The target is a putative bacterial nickel-responsive regulator: MIKRKSVSVSLEEDLFTAFERYVKEKNYKTRSKAIADIIRNEIAKKEILKGNDVIGIISLIYNHHKRELTDTITDIQHHHHKLILSSLHIHLDKDNCLEVIITRGDGSEIQKLKDTIKSTKGVLHCSLNTMPGKIF

The starting design is a 77-residue minibinder: DDQVKKNAEQLVKIIEKLIKAAKKTSDPVEKRQYRESAEQLNSILVEVLKSHKDDDDIKEFRKIAPKLKAKIKKLSQ

Predicted starting complex, target first:
Amino acid sequence: MIKRKSVSVSLEEDLFTAFERYVKEKNYKTRSKAIADIIRNEIAKKEILKGNDVIGIISLIYNHHKRELTDTITDIQHHHHKLILSSLHIHLDKDNCLEVIITRGDGSEIQKLKDTIKSTKGVLHCSLNTMPGKIF
Amino acid sequence: DDQVKKNAEQLVKIIEKLIKAAKKTSDPVEKRQYRESAEQLNSILVEVLKSHKDDDDIKEFRKIAPKLKAKIKKLSQ
């Protein structure tokens, strides 16, 4: 028999609505299974970051009309150039850009790069996906 | 132009390796992580293609992206 523990959570209404859409779009039979998968994936990402040969995909959105912000993001990437394999710059609309930064190296350095970008004023969204470098 | 093509090529290579890894792994957590990463990257590839619709250097990827999407969808079955 699989041992199970129960937990109750309260979510903001708009977050709960978004979660219900996620459950439906992913065809989960239960909310519990969806939550468990989200938790397992987040834990797996953290374990991969402990490694010294990691592929990281950093995705961020920012307002490209702010020249200082564009220069700051460029400067950050120059300081971490050894980690960066590629950068993609995509105009989402007249105001916002998506930048995708593909990195390879030590997981702690990739996390530090992502945290530096995320803490930059004007960055709207910043996410990091990780995977082992061995698949290359 | 050359950078955009290099980025598209790199995206395709990574997506294909993720699909292959997802097919090979017996760990359902790894399989899901590889599949979701492939899905995200293929969506980015599609956005690159839309943003550069007049770039002949990347037109070959317009045929590749839908094929990758179909392969990724099969991983969730």

On the target, the site spans strands bearing Ile57, Ser59, Leu88, Ile90, Leu98 and Met131, helices bearing Tyr22, Lys26, Asp37 and Ile48, and a tail ending in Ile135 and Phe136. All structures and binding changes here are computed predictions, unconfirmed by measurement. Every swap is in the binder, and the residues it contacts are the target's.

Problem. Arg32 lies in helix 2 of the starting design, which has no reliable docked position. How does R32Y compare with the start in predicted affinity?

Solution. It outperforms the start and becomes the running best. Tyr32 hydrogen-bonds to target Tyr22 and rests against Asp37 and Asn41. A rigid ring with a polar tip may help anchor the helix.

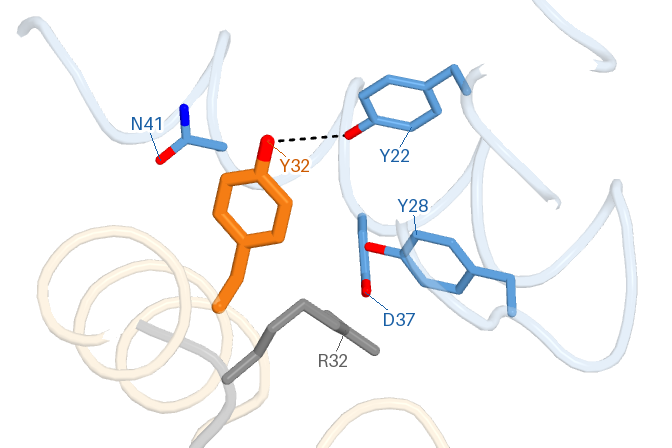
R32Y near target Tyr22, Tyr28, Asp37 and Asn41, with the old side chain gray, the new one orange and target residues blue. These views use one predicted model apiece and draw its polar contacts as dashes; only those that persist from model to model count as bonds in the text.

Problem. Binder Tyr32 now touches Tyr22, Asp37 and Asn41. Would Y32E be worth keeping for predicted binding?

Solution. No, predicted binding declines. Glu32 forms a salt bridge with target Lys26 but gives up the ring's contacts, which apparently matter more. Tyr32 stays.

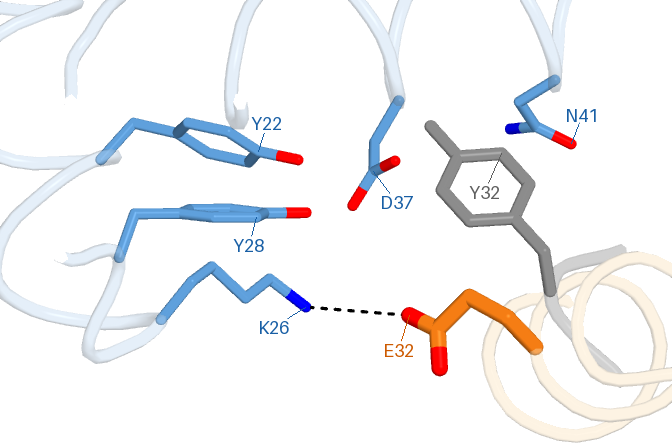
Y32E with target Tyr22, Lys26, Tyr28, Asp37 and Asn41.

Problem. Ile14, in binder helix 1, leans on target Ile102. How would I14Y change the modelled interaction?

Solution. It would strengthen it, and the swap is carried forward. Tyr14 keeps Ile102, reaches Phe136 and hydrogen-bonds to Ser86. Tyrosine probably suits this mixed patch by offering both a nonpolar face and a hydroxyl.

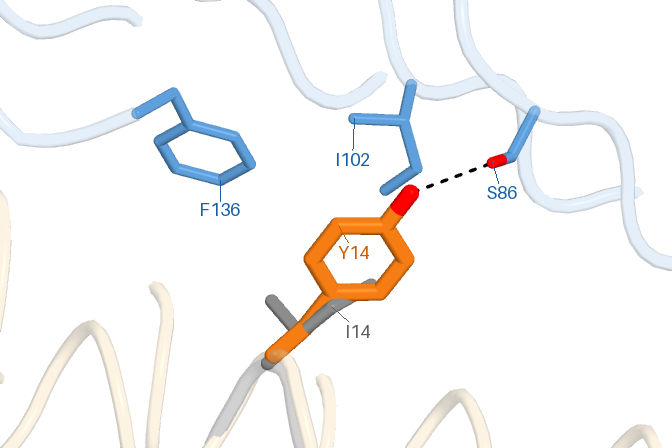
I14Y with target Ser86, Ile102 and Phe136.

Problem. Val4 in helix 1 has no lasting target contact, while Ile44 in helix 2 sits against Leu98 and Val100. How does V4L+I44D compare with the running best in predicted affinity?

Solution. It far outperforms it, and both swaps are kept. Leu4 only grazes target Ile90, while Asp44 retains Leu98 and hydrogen-bonds to Ser59. That bond is a plausible cause, though this step cannot separate the swaps.

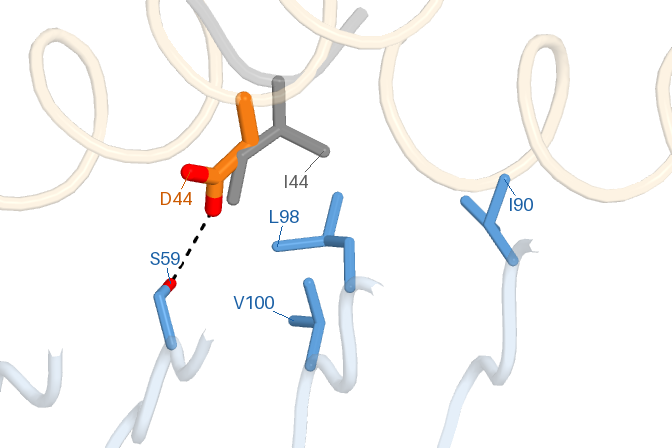
I44D with target Ser59, Ile90, Leu98 and Val100.

Problem. Tyr34 in helix 2 covers target Met131, Pro132 and Ile135, and binder Asp44 meets Ser59 and Leu98. Would Y34H+D44E be worth keeping for predicted binding?

Solution. No, predicted binding declines sharply. His34 loses Pro132, while Glu44 keeps both partners. A smaller, more polar ring may cover the nonpolar patch poorly, or the longer acid may crowd its site.

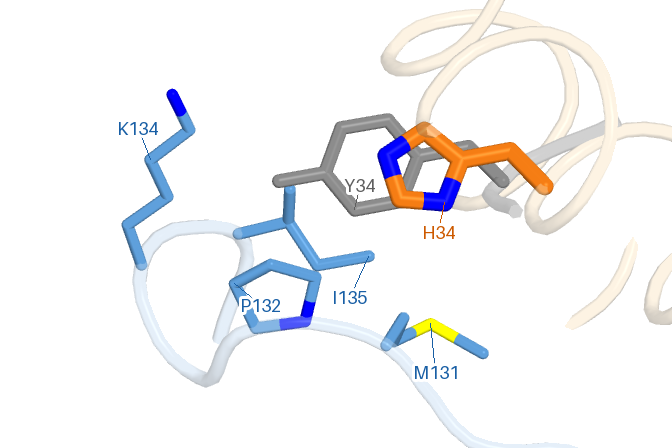
Y34H with target Met131, Pro132, Lys134 and Ile135.

Problem. Leu18 in helix 1 contacts target Met131. How would L18I change the modelled interaction?

Solution. It likely wouldn't change it, so Leu18 stays. Ile18 touches both Met131 and Ile135, and this greasy patch seems to accept either isomer.

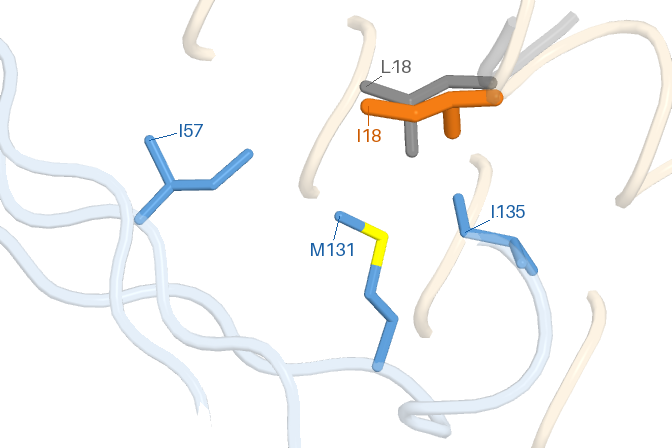
L18I with target Ile57, Met131 and Ile135.

Problem. Ser37 in binder helix 2 only brushes Ile57, Asn129, Thr130 and Met131. How does S37L compare with the running best in predicted affinity?

Solution. It falls far short. Leu37 does press against Ile57, Asn129 and Met131, but binder Val29, Glu30 and Tyr32 each lose a contact. The space is probably tight enough that extra bulk displaces the helix.

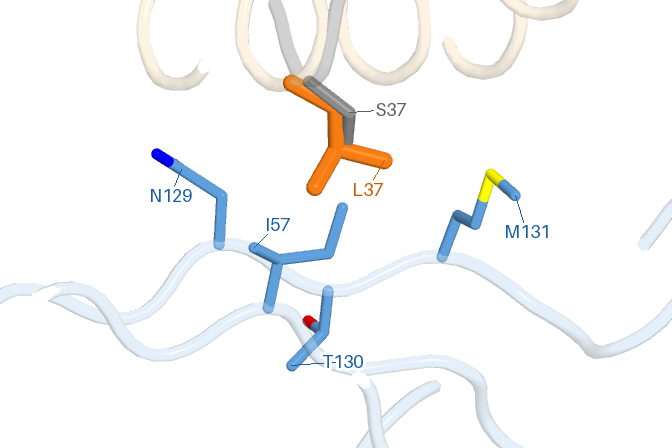
S37L with target Ile57, Asn129, Thr130 and Met131.

Problem. Binder Asp44 hydrogen-bonds to Ser59 and touches Leu98. Would D44N be worth keeping for predicted binding?

Solution. Not especially; predicted binding barely changes, and Asp44 stays. Asn44 makes the same contacts, suggesting that a short hydrogen-bonding group matters more than the charge.

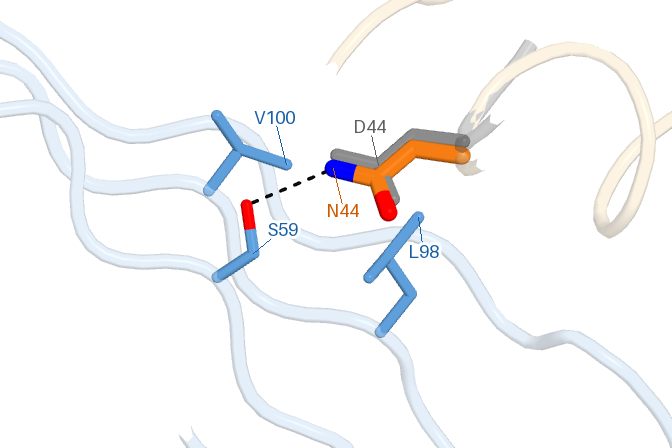
D44N with target Ser59, Leu98 and Val100.

Problem. Binder Tyr34 lies across Met131, Pro132 and Ile135. How would Y34N change the modelled interaction?

Solution. It would weaken it, so Tyr34 stays. Asn34 scarcely reaches Met131 and Ile135 and misses Pro132. This surface seems to need a broad side chain to cover it.

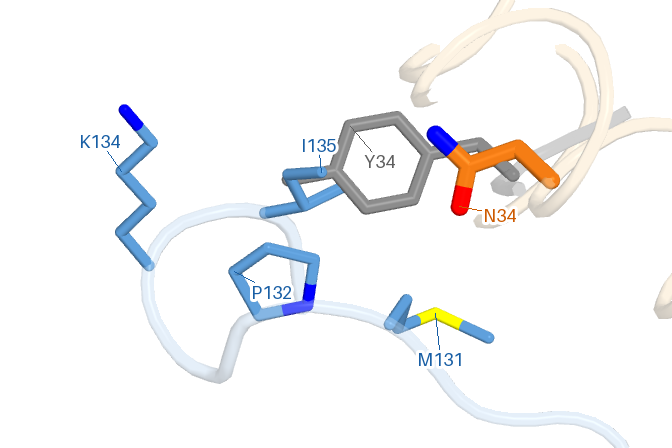
Y34N with target Met131, Pro132, Lys134 and Ile135.

Problem. In helix 1, Gln10 touches Leu88, and Lys17 touches Ile135 and Phe136, bonding to the Ile135 backbone. In helix 2, Gln33 touches target Ala44, Thr130 and Met131, bonding to the Thr130 backbone. How does Q10R+K17E+Q33M compare with the running best in predicted affinity?

Solution. It outperforms it, and all three swaps are carried forward. Arg10 keeps Leu88 and adds hydrogen bonds to Ser86 and the Ser87 backbone. Glu17 retains only Phe136, and Met33 lies against target Ile48 and Met131. Arginine's reach and methionine's flexible nonpolar chain may both help, but neither is isolated.

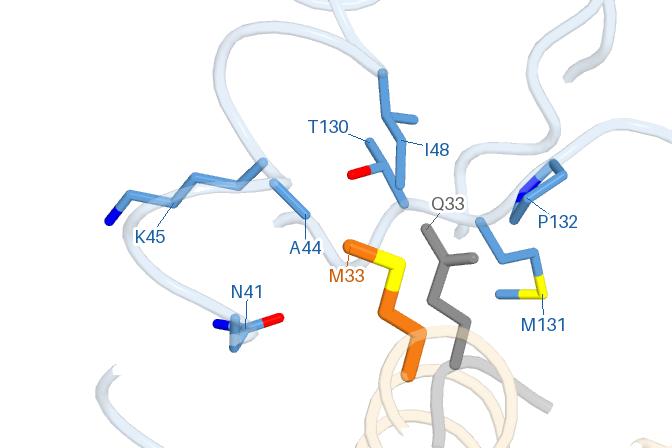
Q33M with target Asn41, Ala44, Lys45, Ile48, Thr130, Met131 and Pro132.

Problem. In helix 1, Leu11 touches Leu88, and Leu18 touches Met131, Ile135 and Phe136. Glu47 in helix 2 touches Leu92. Would L11F+L18E+E47L be worth keeping for predicted binding?

Solution. No, predicted binding declines steeply, and the binder no longer docks reliably. With no contacts to read, the cause is uncertain, although burying the charge of Glu18 among nonpolar residues would be costly.

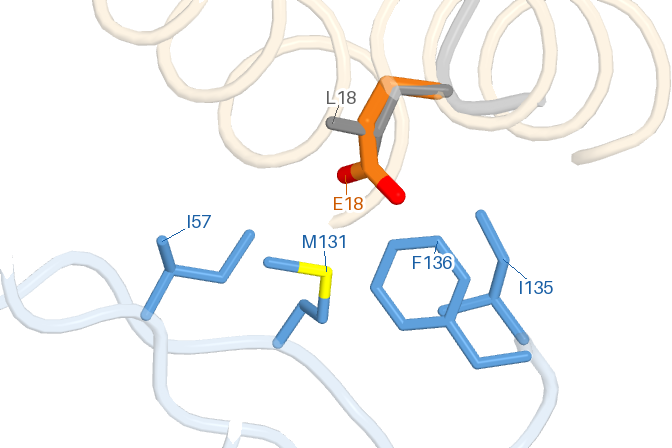
L18E, overlaid on the earlier design's pose, with target Ile57, Met131, Ile135 and Phe136.

Problem. Binder Arg10 engages Ser86, Ser87 and Leu88, and Met33 contacts target Ile48 and Met131. Gln77, at the binder's end, touches Lys29 and bonds to the Asn27 backbone. How would R10M+M33S+Q77F change the modelled interaction?

Solution. It would weaken it, and the swaps are dropped. Met10 keeps only Leu88, Ser33 trades Ile48 for a bond to the Thr130 backbone, and Phe77 moves to Arg40. Each gives something up, so the cost may be shared.

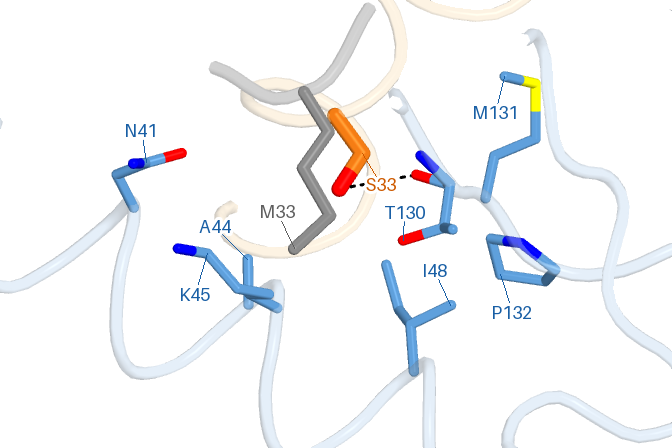
M33S with target Asn41, Ala44, Lys45, Ile48, Thr130, Met131 and Pro132.

Problem. Binder Leu4 grazes Ile90, and Asp44 meets Ser59 and Leu98. Lys73 in helix 3 rests on Asn27 and bonds to it through its own backbone. How does L4Y+D44E+K73R compare with the running best in predicted affinity?

Solution. It falls far short. Tyr4 skims His91, Glu44 adds Val100, and Arg73 adds a bond to the Glu25 backbone, none of which explains the drop. Glu44 has now appeared in two large predicted losses, which casts suspicion on its length without proving it responsible.

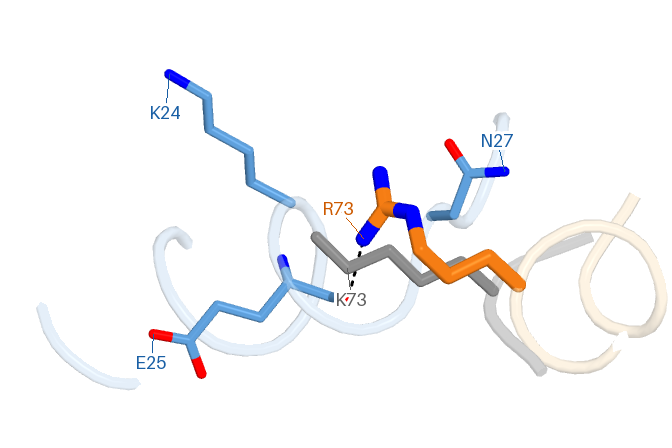
K73R with target Lys24, Glu25 and Asn27.

Problem. Val48 in binder helix 2 sits on target Ile90. Would V48L be worth keeping for predicted binding?

Solution. Not especially; predicted binding hardly moves, and Val48 stays. Leu48 rests on the same residue, so there seems to be room for a slightly larger aliphatic group.

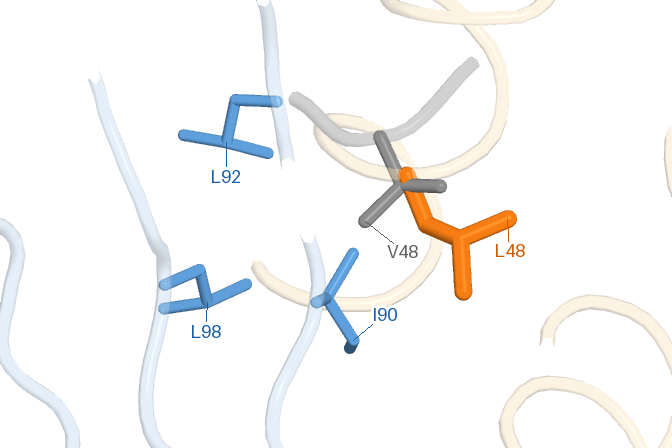
V48L with target Ile90, Leu92 and Leu98.

Problem. Glu36 in helix 2 forms a salt bridge with Lys26, and binder Asp44 meets Ser59 and Leu98. How would E36V+D44I change the modelled interaction?

Solution. It would weaken it greatly. Val36 merely brushes Asn129, and Ile44 touches only Val100. Losing the salt bridge, the Ser59 bond or both probably accounts for it, which fits the predicted gain when Asp44 first arrived.

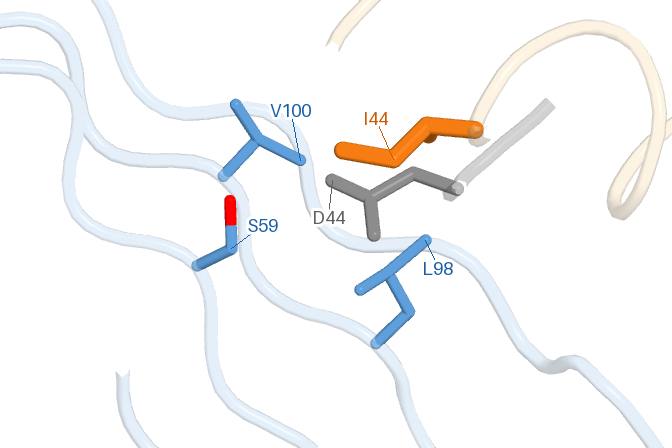
D44I with target Ser59, Leu98 and Val100.

Problem. Binder Met33 lies against target Ile48 and Met131. How does M33F compare with the running best in predicted affinity?

Solution. It falls far short. Phe33 touches Thr130 and Met131 but loses Ile48. Glutamine also lacked that contact in an earlier running best, so the rigid ring's poor fit may be the greater problem.

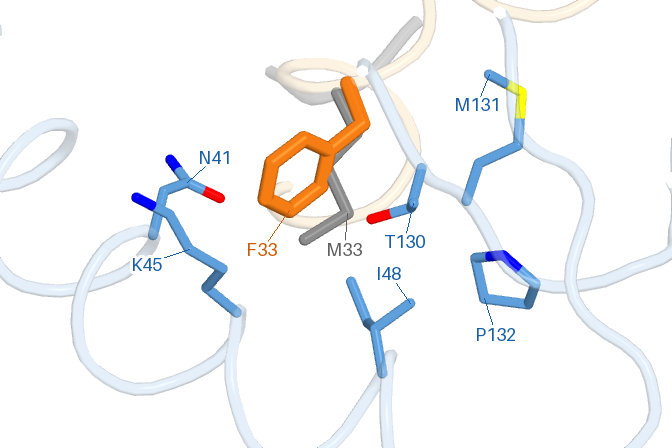
M33F with target Asn41, Lys45, Ile48, Thr130, Met131 and Pro132.

Problem. Glu39 in helix 2 lies against Lys26 and forms a salt bridge with it, while binder Lys73 holds Asn27. Would E39T+K73T be worth keeping for predicted binding?

Solution. No, predicted binding declines. Neither threonine keeps a stable target contact, and binder Glu36 and Ser76 also lose their bonds to Lys26. Short, neutral side chains probably cannot hold this polar edge.

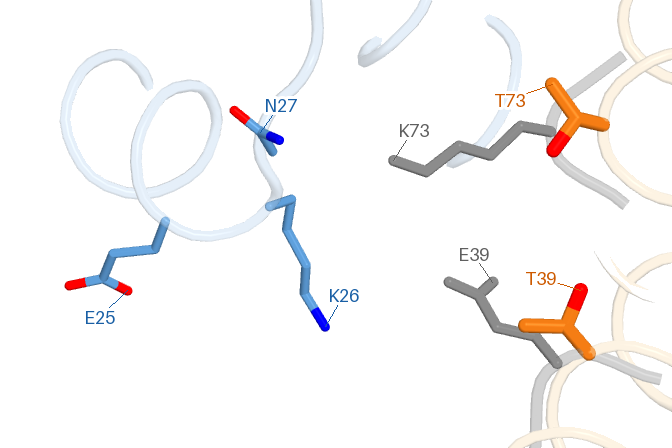
E39T+K73T with target Glu25, Lys26 and Asn27.

Problem. Binder Asp44 meets Ser59 and Leu98, and Val48 sits on Ile90. How would D44N+V48W change the modelled interaction?

Solution. It would weaken it greatly. Asn44 keeps the Ser59 bond and Trp48 still touches Ile90, but binder Asn7, Arg10 and His52 lose contacts along that target strand. Since D44N alone made little predicted difference in an earlier design, tryptophan's bulk is the likelier cause.

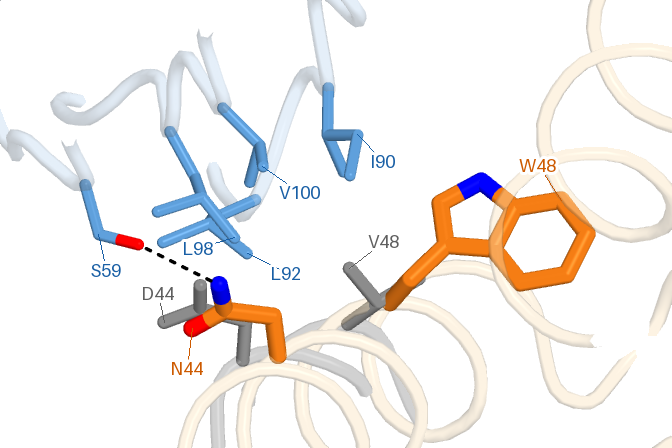
D44N+V48W with target Ser59, Ile90, Leu92, Leu98 and Val100.

The best design overall carries V4L+Q10R+I14Y+K17E+R32Y+Q33M+I44D. It has a confidently modelled interface and is predicted to bind far better than the start.

Its sequence is: DDQLKKNAERLVKYIEELIKAAKKTSDPVEKYMYRESAEQLNSDLVEVLKSHKDDDDIKEFRKIAPKLKAKIKKLSQ

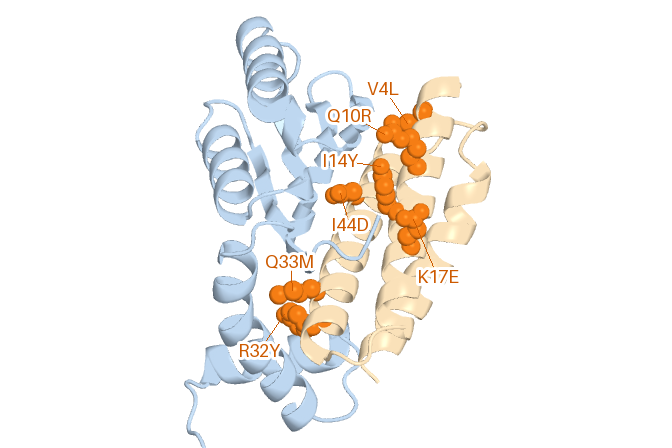
The final complex, with the target pale blue, the binder pale orange and side chains that differ from the start as orange spheres.

Against this target, the predictions favor tyrosines at binder positions 14 and 32, where a ring can both pack and hydrogen-bond, and at 34, where it covers target Met131 and Ile135. They favor leucine or isoleucine at 18, a small residue at 37, and valine or leucine at 48. With less certainty, because these swaps came in groups, they favor arginine at 10 and flexible methionine at 33.

The favored polar anchors are a short aspartate or asparagine at binder position 44, facing target Ser59, and glutamates at 36 and 39, facing target Lys26. The predictions argue against glutamate at 32, phenylalanine at 33, asparagine at 34 and leucine at 37. Evidence from combined swaps also warns against a charge at 18, glutamate or isoleucine at 44, and tryptophan at 48.